# Side-chain swaps in a minibinder against TsaE

The target is the tRNA threonylcarbamoyladenosine biosynthesis protein TsaE from a Gammaproteobacteria bacterium.

Target sequence: MPWQNKQKDQHIENCPGDGINGSFDISELAQLDALAKQLASTIQHPAWVYLVGDLGTGKTTFAQRFIYHKGYHDRVTSPTYAIMNDYLTDSGTVIHCDLYRLCDPEELYEIGAIELAQEQAAISLIEWPSKGQGVLPKPDYTLTFLFTKRQRQLTIHCS

Starting minibinder: QDVWTLRIEPSRRARELIAAGLGESDDGPPLQYWVIIQRFDPRGRRLAQHVDAIDIPSLKALDDLRAIARRLLREYQAAQ

In silico complex, binder last:
């Protein structure tokens, strides 16, 4: 779905308590980018971050902006076939997995995603995490991306 | 300056299919390969790694796979 360029009439809720929880409008790229910057400064190594949502809801864009704000500034042109990418950022290794095409969760061991995450104390951004059930660790953060009522929304749950 | 490497490996499942003689015909199950591209700085630190999953219809398509892998390498290099 294409991004919309709308005026600044948006509702943004900050999470109560000790973590970042809440729902945020990300219909404009600048809104998504600002939230990615905030989360990049908040989430510390190591962490498992689940990115949940249908195709075209902003998961991959969020991951790219998060990695950018961690200090990896080269462009990423990710072909359709990408399953795992990792990047050395200023804060350490960030792993970005898209498990949409994963047929067997054990493939995560085969491509080295689990070992790499442990050895590098990585922040791991996992799209389609249900495909890795049985192998993926429990998340520290679950980000849920929705497109509803012509808006893109990001809901953050900190475990 | 930066050093790039390209590696192409069958998945475990593809290895099993090939070992069972099921990789020779386009009518059999597809063979999944990993295309692994890594970027290192001049000091040898890995800056990035990309793992792409590509299915080919049979071992007859290995040259096509190599061409796809080289195109992917060029795309990743051009993004820098």
């Amino acid at each position: 779905m294409p991004w919309q360029n709308k005026q600044k009439d948006q509702h943004i809720e900050n999470c109560p308590g000790d973590g970042i929880n809440g729902s945020f409008d990300i219909s404009e790229l600048a809104q998504l980018d600002a939230l990615a910057k905030q989360l990049a400064s908040t989430i510390q190594h190591p962490a498992w971050v689940y990115l949940v949502g249908d195709l075209g809801t902003g998961k991959t864009t969020f991951a790219q902006r998060f990695i950018y704000h961690k200090g990896y500034h080269d462009r990423v042109t990710s072909p359709t076939y990408a399953i795992m990418n990792d990047y050395l950022t200023d804060s350490g290794t960030v792993i970005h997995c898209d498990l949409y095409r994963l047929c067997d969760p054990e493939e995560l061991y085969e491509i080295g995603a689990i070992e790499l995450a442990q050895e590098q104390a990585a922040i791991s951004l996992i799209e389609w995490p249900s495909k890795g059930q049985g192998v993926l660790p429990k998340p520290d953060y679950t980000l849920t991306f929705l497109f509803t009522k012509r808006q893109r929304q990001l809901t953050i749950h900190c475990s | 300056q930066d050093v790039w490497t390209l590696r192409i490996e069958p998945s475990r499942r593809a290895r099993e299919l090939i070992a069972a003689g099921l990789g020779e015909s386009d009518d059999g199950p597809p063979l999944q390969y990993w295309v692994i591209i890594q970027r290192f700085d001049p000091r040898g630190r890995r800056l990035a790694q990309h793992v792409d999953a590509i299915d080919i219809p049979s071992l007859k398509a290995l040259d096509d796979l190599r061409a796809i892998a080289r195109r992917l390498l060029r795309e990743y290099q051009a993004a820098q």

All structures and binding effects here are computed predictions, not measurements.

Mutant 1 applies S11A/Q80E to the starting binder, our first parent sequence. Both are loop residues: S11 grazes the target's E110, and Q80 brushes its Y72, D74 and R75. The predicted binding call is unchanged. E80 hydrogen bonds to target Y72, A11 skims target E107, and contacts around E110 rearrange without apparent net benefit. Neither swap is kept.

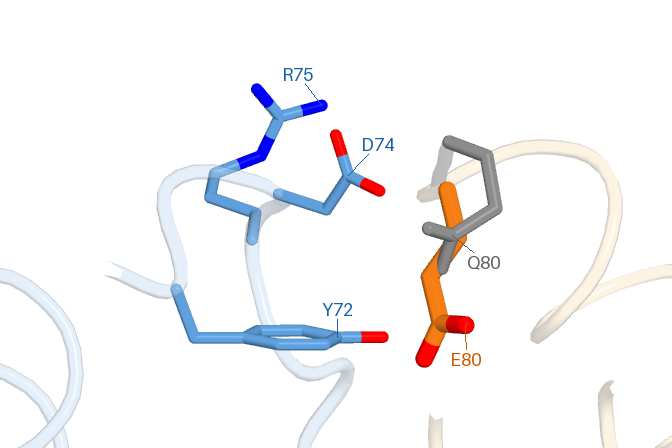
Q80E beside target Y72, D74 and R75, with the old side chain gray, the new one orange and target residues blue. Only one of the repeated predictions is pictured each time, with dashes for its possible hydrogen bonds; the description keeps to bonds found in a majority of the models.

Mutant 2 makes the swap Y76L in the binder's second helix, where tyrosine rests against target P79. After Y76L, the binder is expected to lose affinity. Leucine contacts target T77 instead, suggesting that the nonpolar contact with proline is useful. Y76 stays.

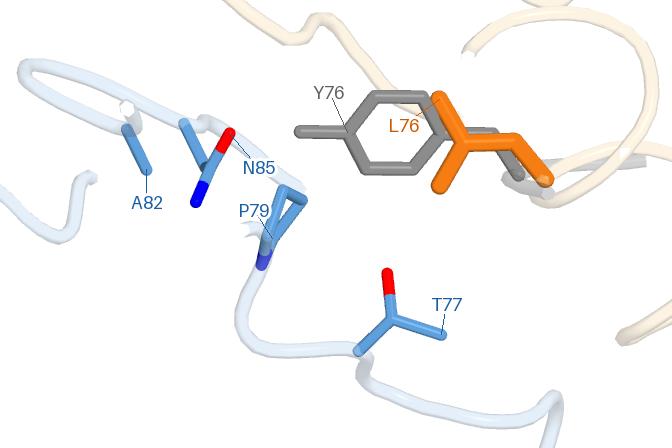
Y76L with target T77, P79, A82 and N85.

Mutant 3 carries V51I in the binder's third strand. V51 forms backbone hydrogen bonds with target I83 and M84, and its side chain touches both, along with I111. Swapped into the parent sequence, V51I boosts predicted binding. Isoleucine keeps the backbone pairing and sits against M84 and I111. It gains no new partner, but its extra carbon may fill this hydrophobic patch better. This becomes the parent sequence.

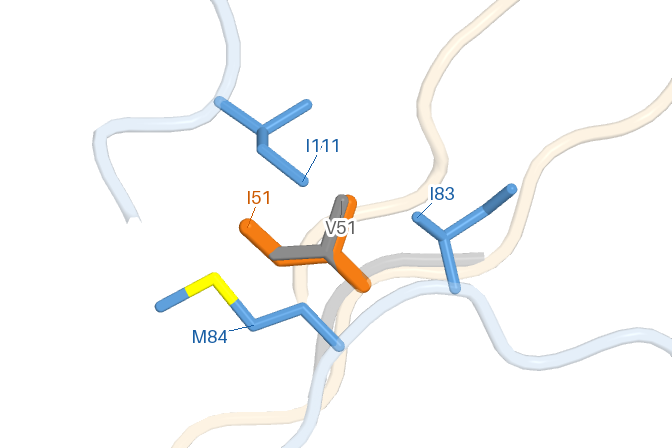
V51I with target I83, M84 and I111.

Mutant 4 changes the next residue with D52H, replacing an aspartate that lies against target A82. The variant is predicted to keep the affinity of the parent sequence. Histidine touches target P79, Y81 and A82 and hydrogen bonds to the backbone of T80 and A82. Losses elsewhere, including binder W34's hydrogen bond to target E110, may offset these gains. The swap is not adopted.

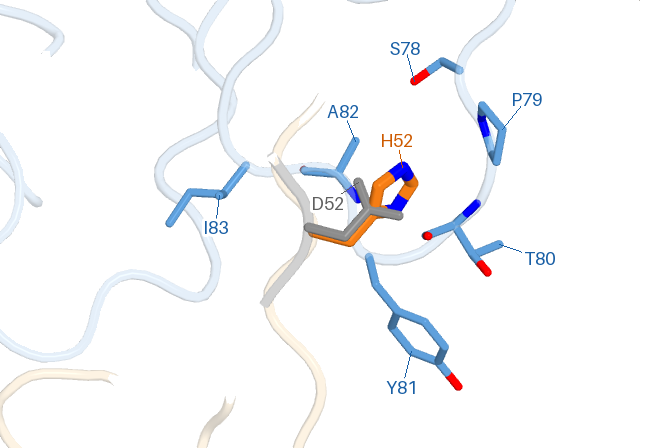
D52H with the target stretch from S78 to I83.

Mutant 5 combines A48L/Q49M/E75D. Binder A48 nestles against target Y72 and Y87, Q49 bonds to target D86 through both backbone and side chain, and E75 grazes target P79. The computed binding call is greatly weakened. L48 loses the packing against both tyrosines, M49 retains backbone pairing but lacks glutamine's polar amide, and D75 makes no lasting contact. Either strand swap could be responsible, and all three swaps are dropped.

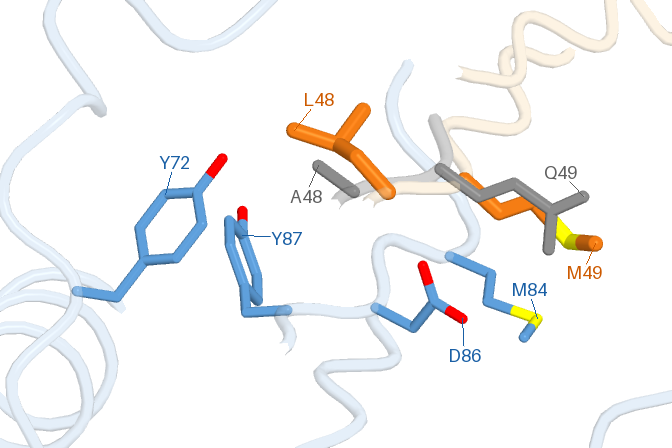
A48L/Q49M with target Y72, M84, D86 and Y87.

Mutant 6 places R39Y in the binder's second strand, where arginine hydrogen bonds to target Y72 and forms a salt bridge with D74. After this swap, modelled affinity is on par with the parent sequence. Tyrosine only brushes Y72, so the arginine's bonds seem to add little, perhaps because water competes for them. R39 remains.

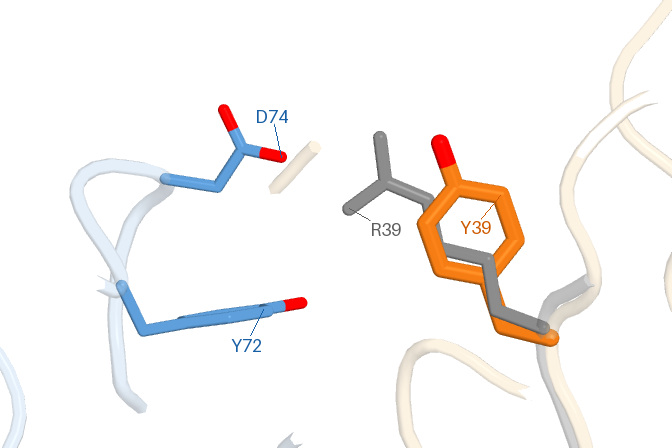
R39Y with target Y72 and D74.

Mutant 7 is L47I/D55G, both in the third strand. Binder L47 pairs its backbone with target L88, while D55 scarcely reaches target R101. Introduced into the parent sequence, the pair improves predicted binding. I47 adds packing against L88, G55 has no stable target contact, and binder Q32 gains a hydrogen bond to target E107. Extra packing or a more flexible backbone could help, but neither swap is tested alone. Both carry forward.

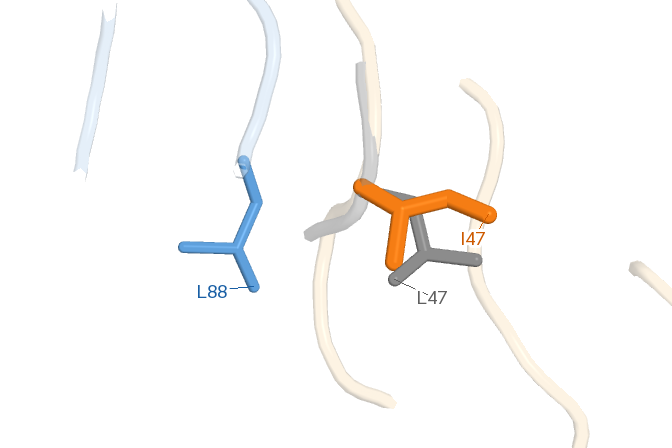
L47I with target L88.

Mutant 8 pairs R12F/A48V. Binder R12 bonds through its backbone to target E110, and A48 now lightly touches target Y72, D86 and Y87. This variant is expected to match the parent sequence in affinity. F12 keeps the backbone bond and leans on E110, while V48 fits against both tyrosines. Binder H50 loses its packing with Y87, among other losses that may cancel the gains. Neither swap is retained.

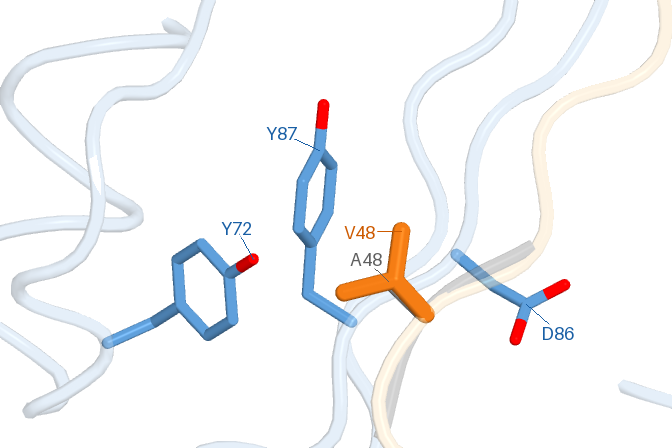
A48V with target Y72, D86 and Y87.

Mutant 9 introduces I47M/A79D, where binder I47 pairs with and rests against target L88, and A79 touches target T77. The modelled binding call is unchanged. M47 preserves both interactions with L88, so a flexible aliphatic side chain seems acceptable here. D79 adds contact with target R75 but forms no salt bridge. The parent sequence stands.

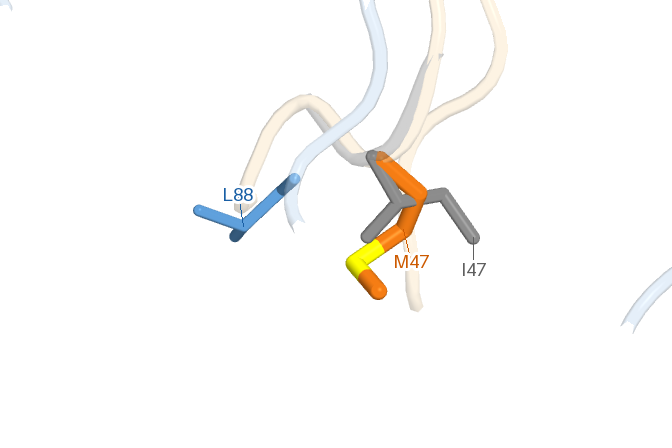
I47M with target L88.

Mutant 10 puts R46H in a binder loop, replacing an arginine that forms a salt bridge with target D86. After R46H, the binder shows a predicted loss in affinity. Histidine makes only a hydrogen bond to D86, and binder I47 loses its packing against target L88. A shorter, mostly neutral side chain is probably a poorer partner for this carboxylate. R46 stays.

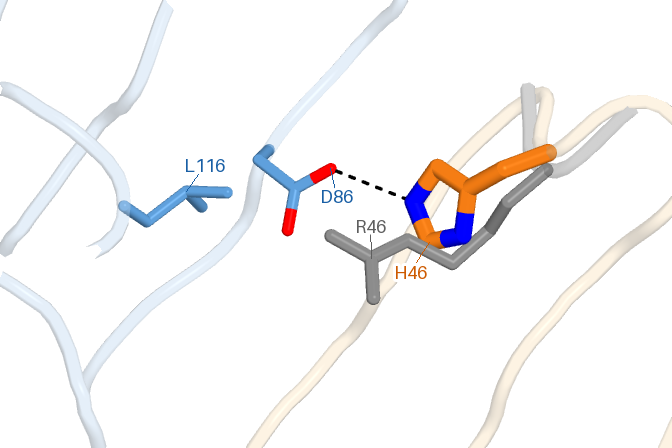
R46H with target D86 and L116.

Mutant 11 brings together Y76L/Q80E. Binder Y76 sits against target P79, and Q80 skims target D74 and R75. Placed in the parent sequence, these swaps do not appreciably alter computed binding. E80 only grazes R75, while L76 holds on to P79, unlike in mutant 2. That could explain why leucine is tolerated here, although the surrounding sequence also differs. Both are set aside.

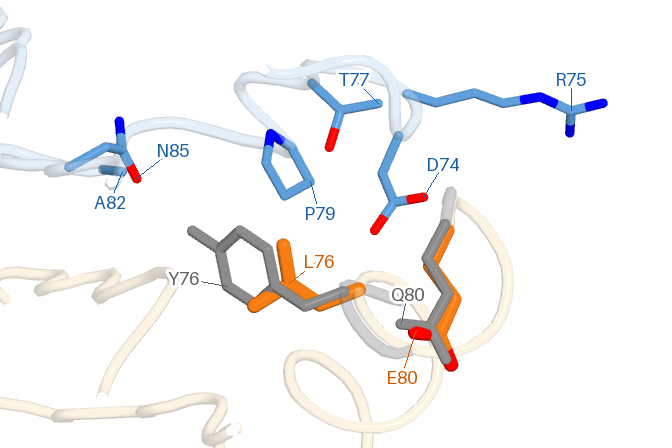
Y76L/Q80E with target residues including D74, R75, T77 and P79.

Mutant 12 is I51Q/A78V. Binder I51 occupies the target's I83, M84 and I111 patch, while A78 has no lasting target contact. The variant is predicted to lose a great deal of affinity. Q51 keeps the backbone bonds but packs only against I111, binder Q49 loses a hydrogen bond to target D86, and V78 remains off the interface. A polar amide in a greasy patch is the likeliest cause, though A78V may contribute. Both are discarded.

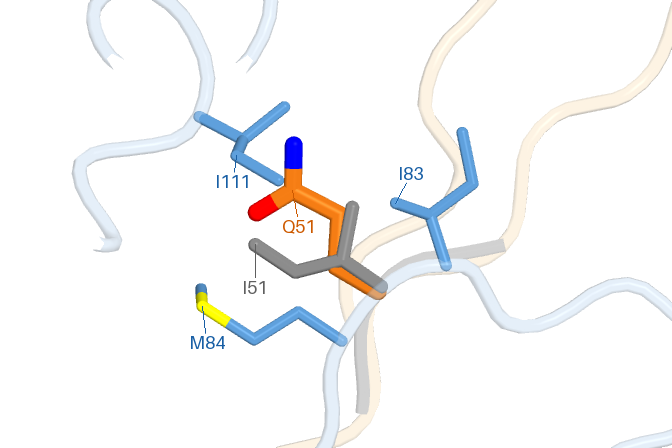
I51Q with target I83, M84 and I111.

Mutant 13 combines L47-restoring I47L with two other swaps, giving I47L/D52H/R70E. Binder I47 contacts target L88, D52 lies against target Y81 and A82, and R70 has no stable target partner. The predicted binding call is improved. L47 keeps just the backbone pairing, H52 touches the same residues as aspartate, and E70 stays off the interface. These contacts do not explain the gain. All three swaps enter the parent sequence.

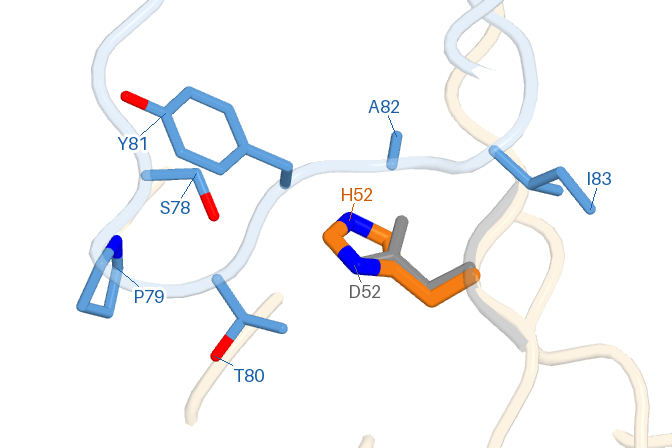
D52H with target residues S78 through I83.

Mutant 14 carries Q32Y/L47W/Q49H. Binder Q32 hydrogen bonds to target E107, L47 pairs with target L88, and Q49 bonds to target D86. After these swaps, the binder is expected to show a large drop in affinity. H49 still engages D86 and adds contacts with target M84 and L116, but Y32 loses the E107 bond and W47 loses the backbone bond to L88. Bulky tryptophan may pry the strands apart, though its effect is not isolated. None is kept.

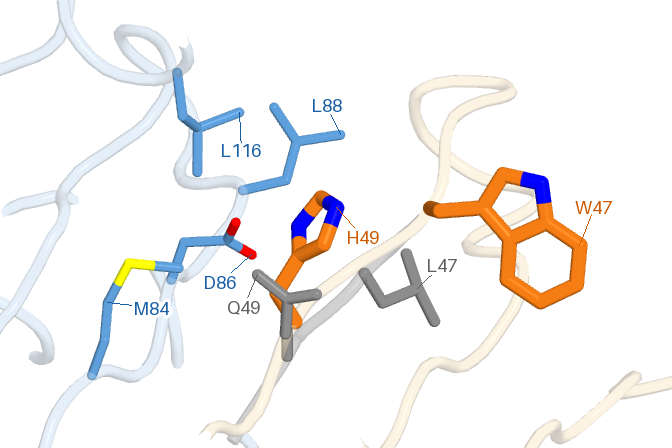
L47W/Q49H with target M84, D86, L88 and L116.

Mutant 15 makes L72V/E75D in the binder's second helix, where neither residue now touches the target consistently. Swapped into the parent sequence, the pair leaves predicted binding about the same. V72 brushes target T80, D75 meets target P79, and binder H52 gains hydrogen bonds to target T80 and Y81. As in mutant 4, extra bonds to this loop bring no evident benefit, and the swaps are left behind.

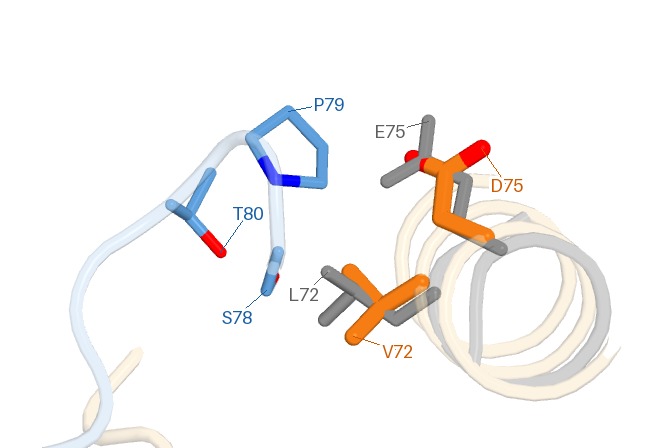
L72V/E75D with target S78, P79 and T80.

Mutant 16 applies I51V to the binder isoleucine that touches target I83, M84 and I111. The variant is predicted to lose affinity. Valine retains the backbone pairing and the packing with I83 and M84, but no longer reaches I111. Together with mutant 3, this suggests that the larger side chain fits the patch better. I51 stays.

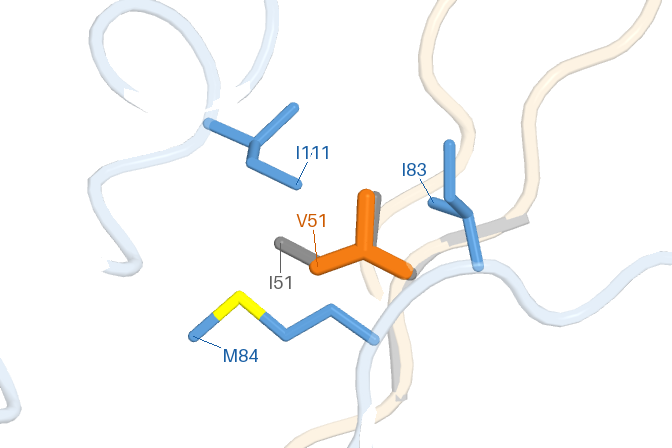
I51V with target I83, M84 and I111.

The best design is mutant 13, which differs from the start by V51I/D52H/D55G/R70E. Its predicted binding is far better than the starting binder's, and its interface is modelled with confidence.

Final sequence: QDVWTLRIEPSRRARELIAAGLGESDDGPPLQYWVIIQRFDPRGRRLAQHIHAIGIPSLKALDDLRAIAERLLREYQAAQ

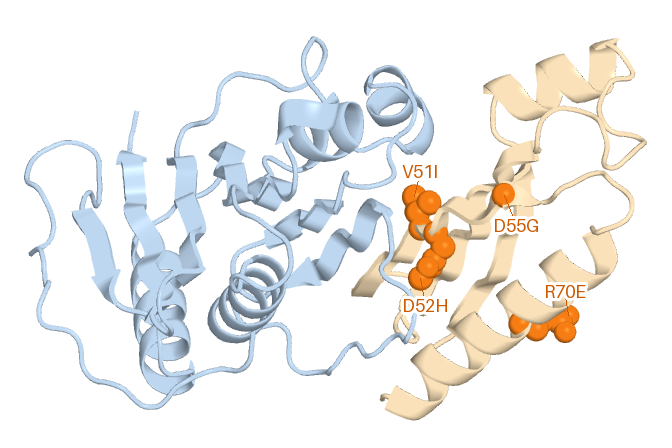
The final complex, with the target pale blue, the binder pale orange and side chains that differ from the start as orange spheres.

Against this target, the predictions favor a binder strand whose positions 47, 49 and 51 pair with the backbone of target L88, D86, M84 and I83. The clearest side-chain preferences are isoleucine over valine at binder position 51, facing the hydrophobic patch, and arginine over histidine at 46, facing target D86. Position 47 accepts leucine, isoleucine or methionine. The best design also keeps binder W34 against target E107, E110 and I111, and binder H50 against target N85 and Y87, though neither position is varied.

The predictions argue against a polar residue at binder position 51, tryptophan at 47, leucine at 48 and replacing Q49, with the caveat that each of these comes alongside other swaps. Extra contacts with the target's loops do not reliably help. What the predictions favor most is intact strand pairing, with a well-filled hydrophobic patch at one end and a salt bridge near the other.